# A minibinder for tRNA (guanine(46)-N(7))-methyltransferase

Target, from Gammaproteobacteria: MQSSSRQVQSSQRGVHPGLPALLRRHQRQPWQKPPQSVDQPALNTLDAALETHRGSVVLDSFCGTGHSTAILCGRYPDALVIGVDKSSHRLDRHPELPENGLLLQAHCEAVWRHLRERRTRLLAHTILYPNPWPKPGHLGRRIHGHPAFTELLALGGHLELRSNWRLYVEEFGVALTLLGHPSRVAISSTEGAALTLFEEKYRKSGHELWSLSADLVSSQDEAVV

Starting binder, 63 residues: DILYEMLRENKKELKKYKKNGDIDSLVDLAIKILIEAVEEAREQGVIPPIYKFPKYVKKVLKE

A model of the two together, with the target as the first chain:
Amino acid sequence: MQSSSRQVQSSQRGVHPGLPALLRRHQRQPWQKPPQSVDQPALNTLDAALETHRGSVVLDSFCGTGHSTAILCGRYPDALVIGVDKSSHRLDRHPELPENGLLLQAHCEAVWRHLRERRTRLLAHTILYPNPWPKPGHLGRRIHGHPAFTELLALGGHLELRSNWRLYVEEFGVALTLLGHPSRVAISSTEGAALTLFEEKYRKSGHELWSLSADLVSSQDEAVV
Amino acid sequence: DILYEMLRENKKELKKYKKNGDIDSLVDLAIKILIEAVEEAREQGVIPPIYKFPKYVKKVLKE
């Protein structure tokens, strides 16, 4: 196993120095990209599910194959559990979902904004092993550097992020802090069932997995930026 | 807590900016200290338990 191809490789050695200025810019210039037609079928499906569901909502953003979405359905049996991924190839490999599960092929950012516009509050939100975008020039492609990040935060709920790149998790935690959201960062436990097939394989490699958690519903400090 | 200790080490400068009403410098210093604390924790092999500004920093920034 070549460490560079499986561990995240980056010339960035600490939190990106441009992160505060980028977050300030997004605070002043909200994300206003028009809805894309490619997302509309998924958003219509989402609306139909929300019209018939009366309980809590759980979101699994960048759900990949939906393996984690299926597990989350068992953990939240009374919730509508929604997995979102843009890749039909990954979603085509999904497990059978319980009746409370729903998979959407869409851009996560479009789903976040749509849910915010509907005033839907989440019970829980998982983001498991998102694309790390490790080049310094790609800060704006990272979830916490994207202009739609504030749409994600507005959904509330218990947020859990997992990554195999410590710097990604720390940078995400700094972004949350600057936006007034306390968080906790830890090495992920290897006890219990893995939430994703990636996590299952990565645990066997002996490399560290990192987690961040934040309660976006119960506490929010004033934003610094 | 590394962040708390580093904020205490810079307390004189933070108080100076607050006294002078220089909110931009106060914010910039608080942000710099936060990022340095995360990097220092990594160098020491520790994980800060909570990513959060102390209340007094948040109070100044709020006003």
């Amino acid at each position: 196993m070549q460490s560079s191809s499986r561990q995240v490789q980056s010339s960035q050695r600490g939190v990106h120095p441009g992160l505060p200025a980028l977050l300030r810019r997004h605070q002043r210039q909200p994300w206003q990209k028009p809805p894309q037609s490619v997302d509309q079928p998924a958003l219509n499906t989402l609306d139909a599910a929300l019209e018939t569901h009366r309980g809590s909502v759980v979101l699994d953003s960048f759900c990949g194959t939906g393996h984690s979405t299926a597990i989350l359905c068992g953990r939240y049996p009374d919730a509508l559990v929604i997995g979102v991924d843009k890749s039909s190839h990954r979603l085509d490999r999904h497990p059978e979902l319980p009746e409370n599960g729903l998979l959407l092929q869409a851009h996560c950012e479009a789903v976040w904004r749509h849910l915010r516009e509907r005033r839907t509050r989440l019970l829980a939100h998982t983001i498991l092993y998102p694309n790390p975008w490790p080049k310094p020039g790609h800060l704006g492609r990272r979830i916490h550097g994207h202009p739609a990040f504030t749409e994600l935060l507005a959904l509330g709920g218990h947020l859990e992020l997992r990554s195999n790149w410590r710097l990604y998790v720390e940078e995400f935690g700094v972004a949350l802090t600057l936006l007034g959201h306390p968080s906790r960062v830890a090495i992920s436990s290897t006890e219990g069932a893995a939430l994703t097939l990636f996590e299952e394989k990565y645990r066997k490699s002996g490399h560290e997995l990192w987690s961040l958690s934040a309660d976006l519903v119960s506490s929010q400090d004033e934003a610094v930026v | 807590d590394i962040l708390y200790e580093m904020l205490r080490e810079n307390k004189k400068e933070l108080k100076k900016y607050k006294k002078n009403g220089d909110i931009d410098s106060l914010v910039d210093l608080a942000i710099k200290i936060l990022i340095e604390a995360v990097e220092e924790a990594r160098e020491q092999g520790v994980i800060p338990p909570i990513y959060k500004f102390p209340k007094y920093v948040k109070k100044v920034l709020k006003e």

The site on the methyltransferase centred on a helix bearing R166, E170, G173, V174, T177 and L178. Beside it lay strand residues R184 to I187 and W210, while the stretch from R13 to R24 and the C-terminal tail completed the surface. The binder met this site with helix 2, helix 3 and the loop between them.

All structures and binding outcomes described here were computed, and none was measured. Each step made one mutation in the parent, the best design up to that point.

## Helix 3 and the loop before it

The first step changed F to S at position 53, where the binder's ring had rested against target T177, L178 and V224. Predicted binding was weaker, and the parent was kept. Serine found no lasting contact, and the backbone of binder Y51 lost its hydrogen bond to target T177. The small polar side chain probably left a largely nonpolar patch uncovered.

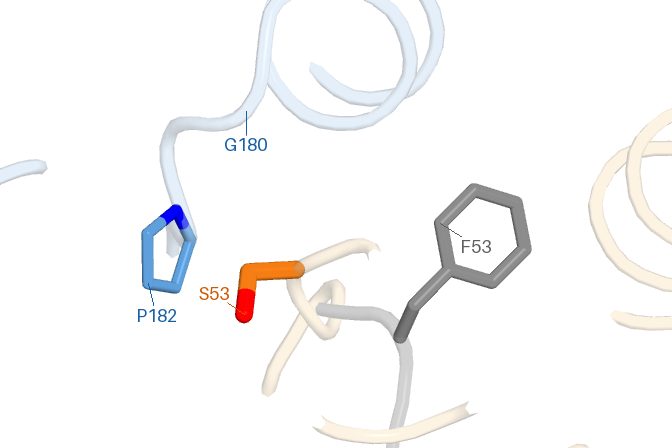
F (gray) to S (orange) at position 53, with target G180 and P182 in blue and the old binder laid onto the new pose. Throughout, dashed lines are the polar contacts of just the one model drawn; the text counts only contacts that most of the models share.

In the loop, I to K at position 47 replaced a side chain that touched target V185, A186, I187 and W210. The modelled interface deteriorated, so isoleucine stayed. Lysine only grazed V185 and A186, suggesting that its charged tip suited this hydrophobic surface poorly.

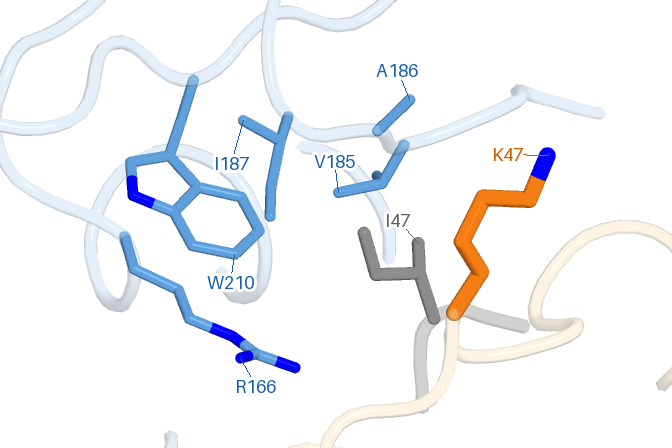
I to K at position 47, with target V185, A186, I187 and W210.

Next came F to E at position 53, again replacing the ring beside target T177, L178 and V224. This mutation was predicted to weaken binding greatly and was dropped. The variant could not be placed reliably, so its contacts were unknown, but burying a carboxylate among nonpolar groups would plausibly be costly.

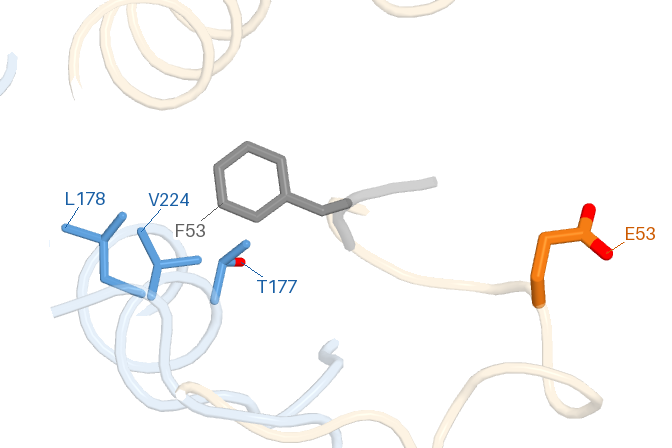
F to E at position 53, laid onto the parent's pose, with target T177, L178 and V224.

The mutation P to N at position 54 altered a helix 3 residue with no consistent target contact. Predicted binding was much stronger, and the variant became the parent. Asparagine hydrogen-bonded to the backbone of target E222 and lay against V224, while binder Y51 gained a hydrogen bond and packing with target R184. The new amide may have helped engage the tail, though removing proline's backbone constraint could also have let the helix settle differently.

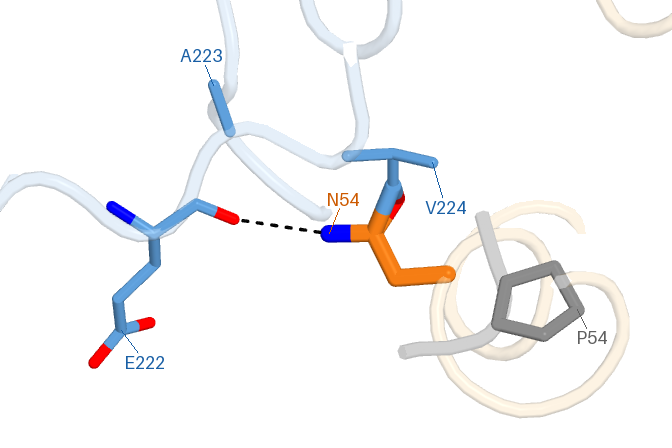
P to N at position 54, with target E222, A223 and V224.

Back in the loop, V to Q at position 46 changed a residue whose backbone hydrogen-bonded to target R166. The modelled interface improved, and Q46 was carried forward with N54. The backbone bond persisted, and binder I50 now touched target G173. Glutamine itself added no contact, so the cause of the gain was unclear.

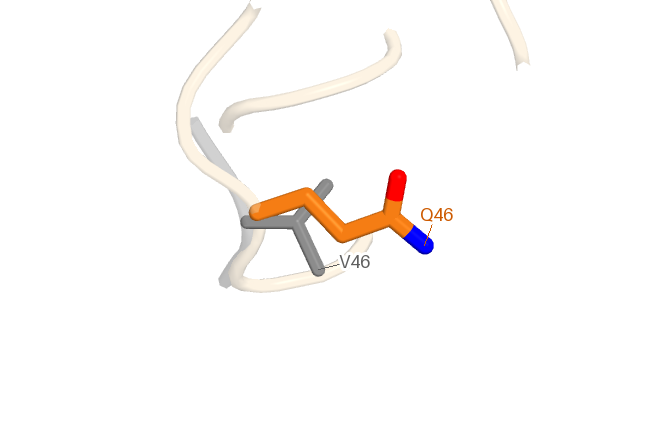
V to Q at position 46, with no target residue near enough to be drawn.

The next step changed Y to D at position 51. Tyrosine had lain against target S183 and R184, with a backbone-to-backbone hydrogen bond to the former and another hydrogen bond to the latter. Predicted binding was about the same, and Y51 stayed. Aspartate kept the backbone bond and formed a salt bridge with R184, apparently exchanging one useful interaction for another.

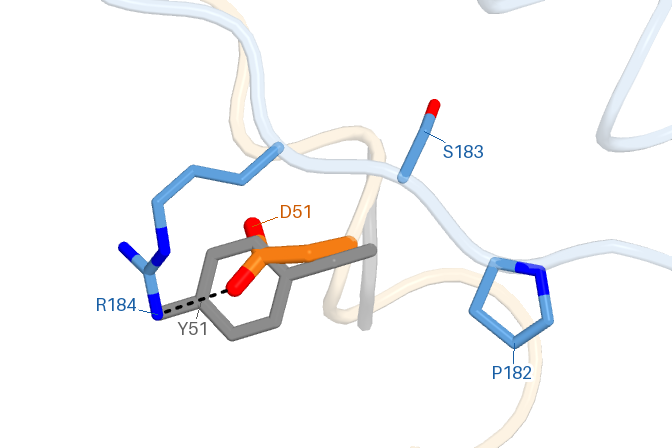
Y to D at position 51, with target P182, S183 and R184.

## Charged positions on the two helices

In helix 2, R to H at position 42 replaced an arginine that formed a salt bridge with target E170, hydrogen-bonded to the backbone of R13 and lay against the like-charged R166. The modelled interface deteriorated sharply, and arginine was retained. Histidine still touched R166 and hydrogen-bonded to E170, but the salt bridge and the R13 bond were gone. Being shorter and mostly neutral, it probably could not link those two parts of the target.

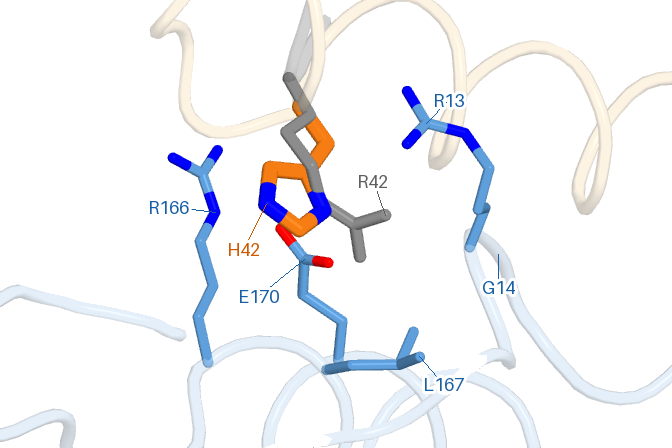
R to H at position 42, with target R13, R166 and E170.

In helix 3, K to Y at position 58 replaced a lysine that by then only brushed target E222. Predicted binding hardly changed, and the parent stood. Tyrosine found no regular partner on the target, so its ring presumably had little to add.

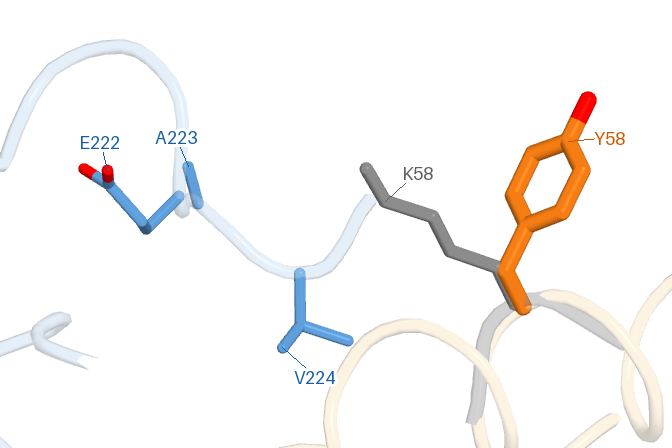
K to Y at position 58, with target E222, A223 and V224.

The same lysine, with its glancing contact to target E222, was then mutated from K to Q at position 58. The modelled interface was neither better nor worse, and K58 remained. Glutamine also made no persistent contact, suggesting that this position contributed little in this parent.

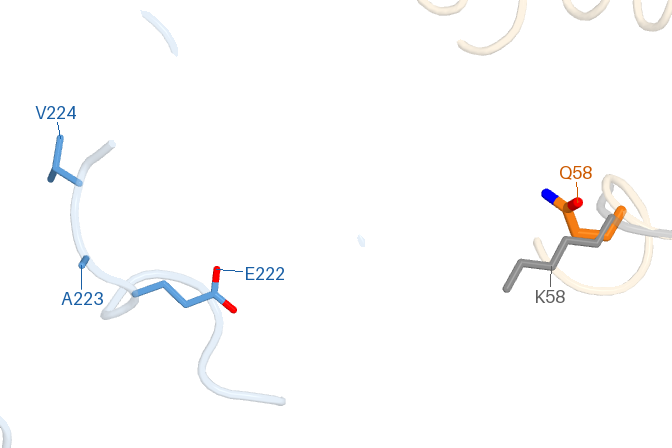
K to Q at position 58, with target E222, A223 and V224.

## Side chains facing the target's central helix

The mutation I to W at position 50 enlarged a side chain that sat against target G173. Predicted binding was much weaker, and the mutation was discarded. Tryptophan touched target E170, G173 and V185, but binder I47 lost contact with target I187, and binder Y51 lost its hydrogen bond to target R184. The bulky, rigid ring may have fitted only by shifting its neighbours.

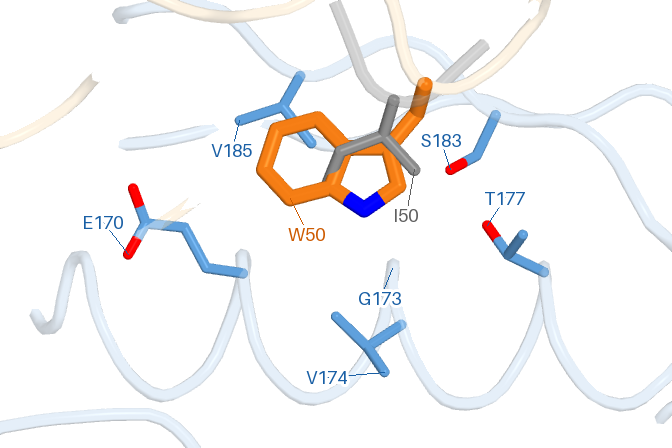
I to W at position 50, with target E170, G173, V174 and V185.

On helix 2, I to M at position 31 changed a residue touching target P20 and L178. Predicted binding held level, and the parent was unchanged. Methionine kept only the L178 contact, which suggested that reaching P20 from here was dispensable.

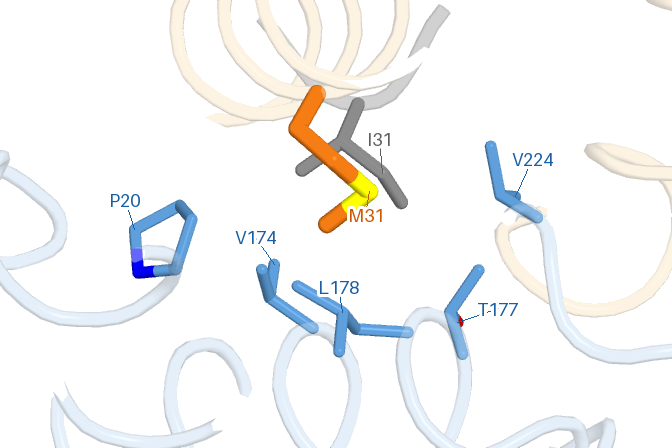
I to M at position 31, with target P20, V174 and L178.

The following step, I to T at position 31, put a smaller, more polar residue where isoleucine met target P20 and L178. It made little difference to predicted binding, and I31 stayed. Threonine preserved both contacts, perhaps because it shares isoleucine's branched shape. Binder Y51 lost its backbone bond to target S183 without evident cost.

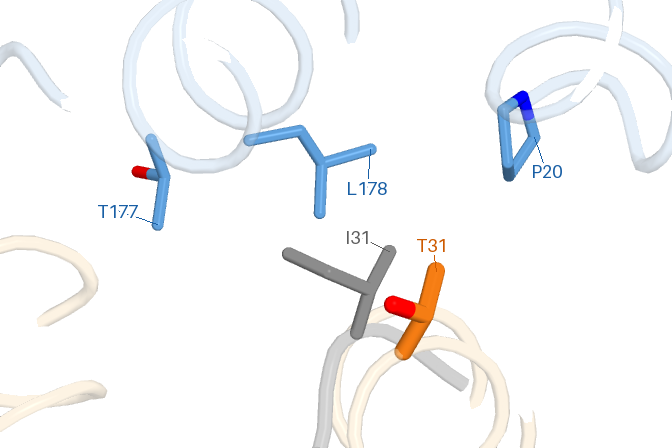
I to T at position 31, with target P20, T177 and L178.

With I to M at position 50, the residue facing target G173 changed again. The mutation was predicted to strengthen binding, and M50 joined Q46 and N54 in the parent. Methionine spread across target E170, G173, V174 and V185. Glycine leaves a shallow hollow on a helix, and a flexible chain probably filled this one more fully than isoleucine and more comfortably than tryptophan. Binder I47 again lost target I187, so that loss alone was unlikely to explain the tryptophan result.

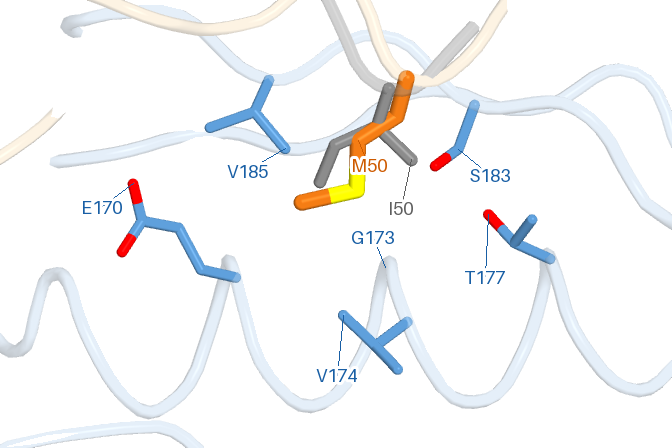
I to M at position 50, with target E170, G173, V174 and V185.

Next, V to Y at position 38 replaced a small helix 2 side chain in contact with target E170. The modelled interface deteriorated greatly, and valine was kept. Tyrosine still touched E170, but binder M50 no longer did. The ring may have crowded the methionine while gaining no new partner.

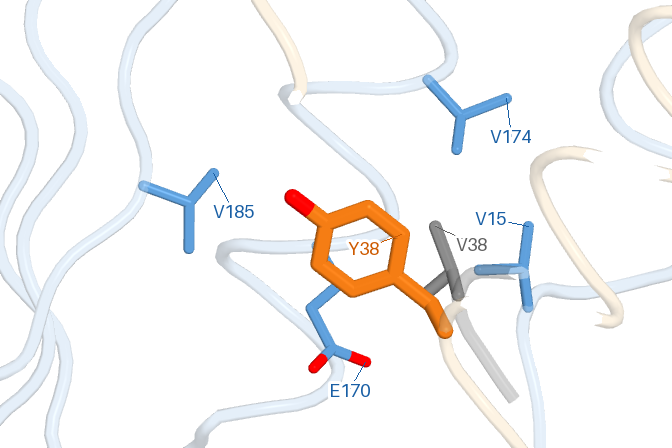
V to Y at position 38, with target V15, E170, V174 and V185.

The mutation F to G at position 53 removed the ring, which in this parent met target T177 and V224. Predicted binding was far weaker, so F53 stayed. Glycine held no stable contact, and binder Y51 lost its hydrogen bond to target R184. Together with serine and glutamate, this pointed to a need for nonpolar bulk, although glycine may also have loosened the helix.

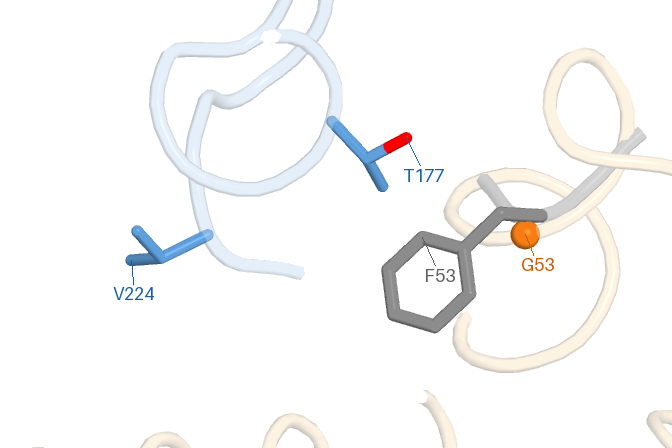
F to G at position 53, with target T177 and V224.

Then M to G at position 50 took away the side chain covering target E170, G173, V174 and V185. This was predicted to weaken binding severely, and methionine was retained. No trustworthy bound arrangement emerged. An unfilled hollow and a less stable helix were both plausible causes.

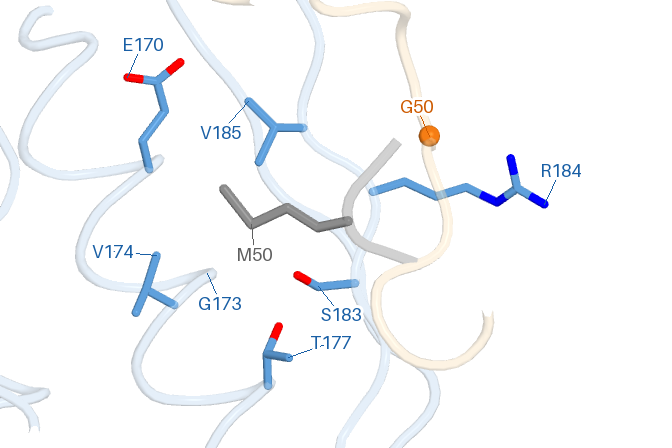
M to G at position 50, laid onto the parent's pose, with target E170, G173, V174 and V185.

## The target's tail and strands

The mutation I to V at position 23 shortened a helix 2 residue that touched target V225. Predicted binding was essentially unchanged, and the parent was kept. Valine reached V225 too, so the extra carbon seemed unnecessary.

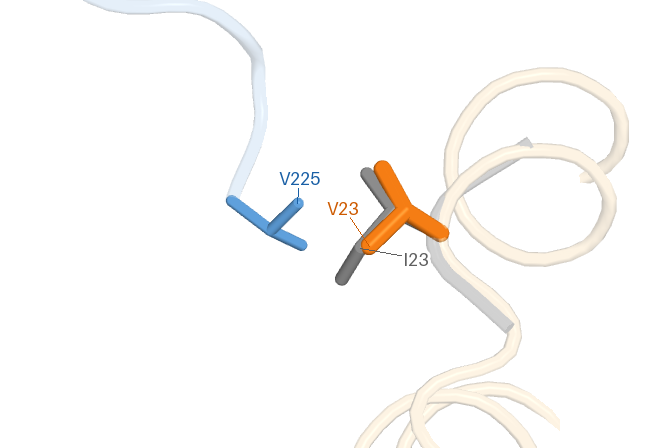
I to V at position 23, with target V225.

In the loop, I to L at position 47 moved the branch point of a side chain resting on target V185 and W210. The modelled interface was comparable, and I47 stayed. Leucine touched target A186 and W210, while binder P48 gained contacts with target E170 and V185, and binder Y51 lost its hydrogen bond to target R184. Set beside the lysine result, this suggested that hydrophobic character mattered more than exact shape.

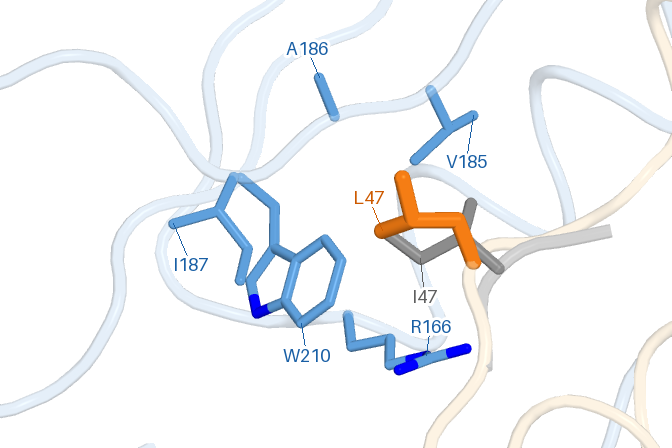
I to L at position 47, with target V185, A186 and W210.

## The whole interface

The best design combined V to Q at position 46, I to M at position 50 and P to N at position 54. Its predicted binding was much stronger than that of the starting binder, and its interface was modelled with confidence. The contacts first seen for binder N54 were no longer steady in this model, leaving the reason for its benefit uncertain.

Final binder: DILYEMLRENKKELKKYKKNGDIDSLVDLAIKILIEAVEEAREQGQIPPMYKFNKYVKKVLKE

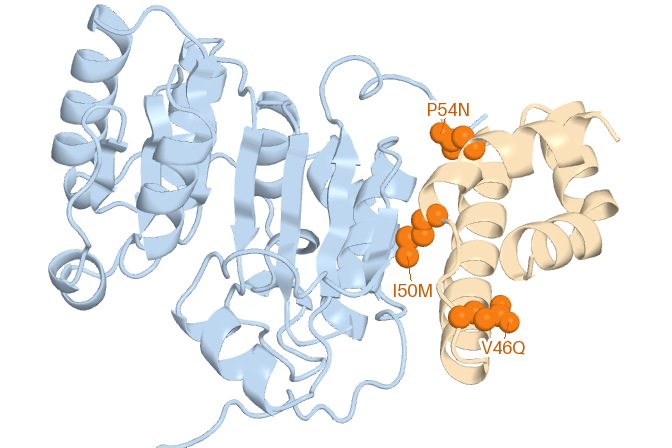
The final complex, with the target pale blue, the binder pale orange and the side chains that differ from the start as orange spheres.

The predictions favored a binder that covered the target's central helix and neighbouring strands with well-fitted nonpolar side chains: flexible methionine at 50 over target G173, phenylalanine at 53 against target T177 and V224, isoleucine or leucine at 47 beside target W210, and compact valine at 38. Among polar residues, they favored arginine at 42 to link target E170 and R13, along with asparagine at 54 and glutamine at 46. Position 51 could meet target R184 with either tyrosine or aspartate, and positions 23, 31 and 58 tolerated the replacements tried.

The predictions argued against lysine at 47, small or acidic residues at 53, glycine at 50, histidine at 42, and large aromatic rings at 38 or 50.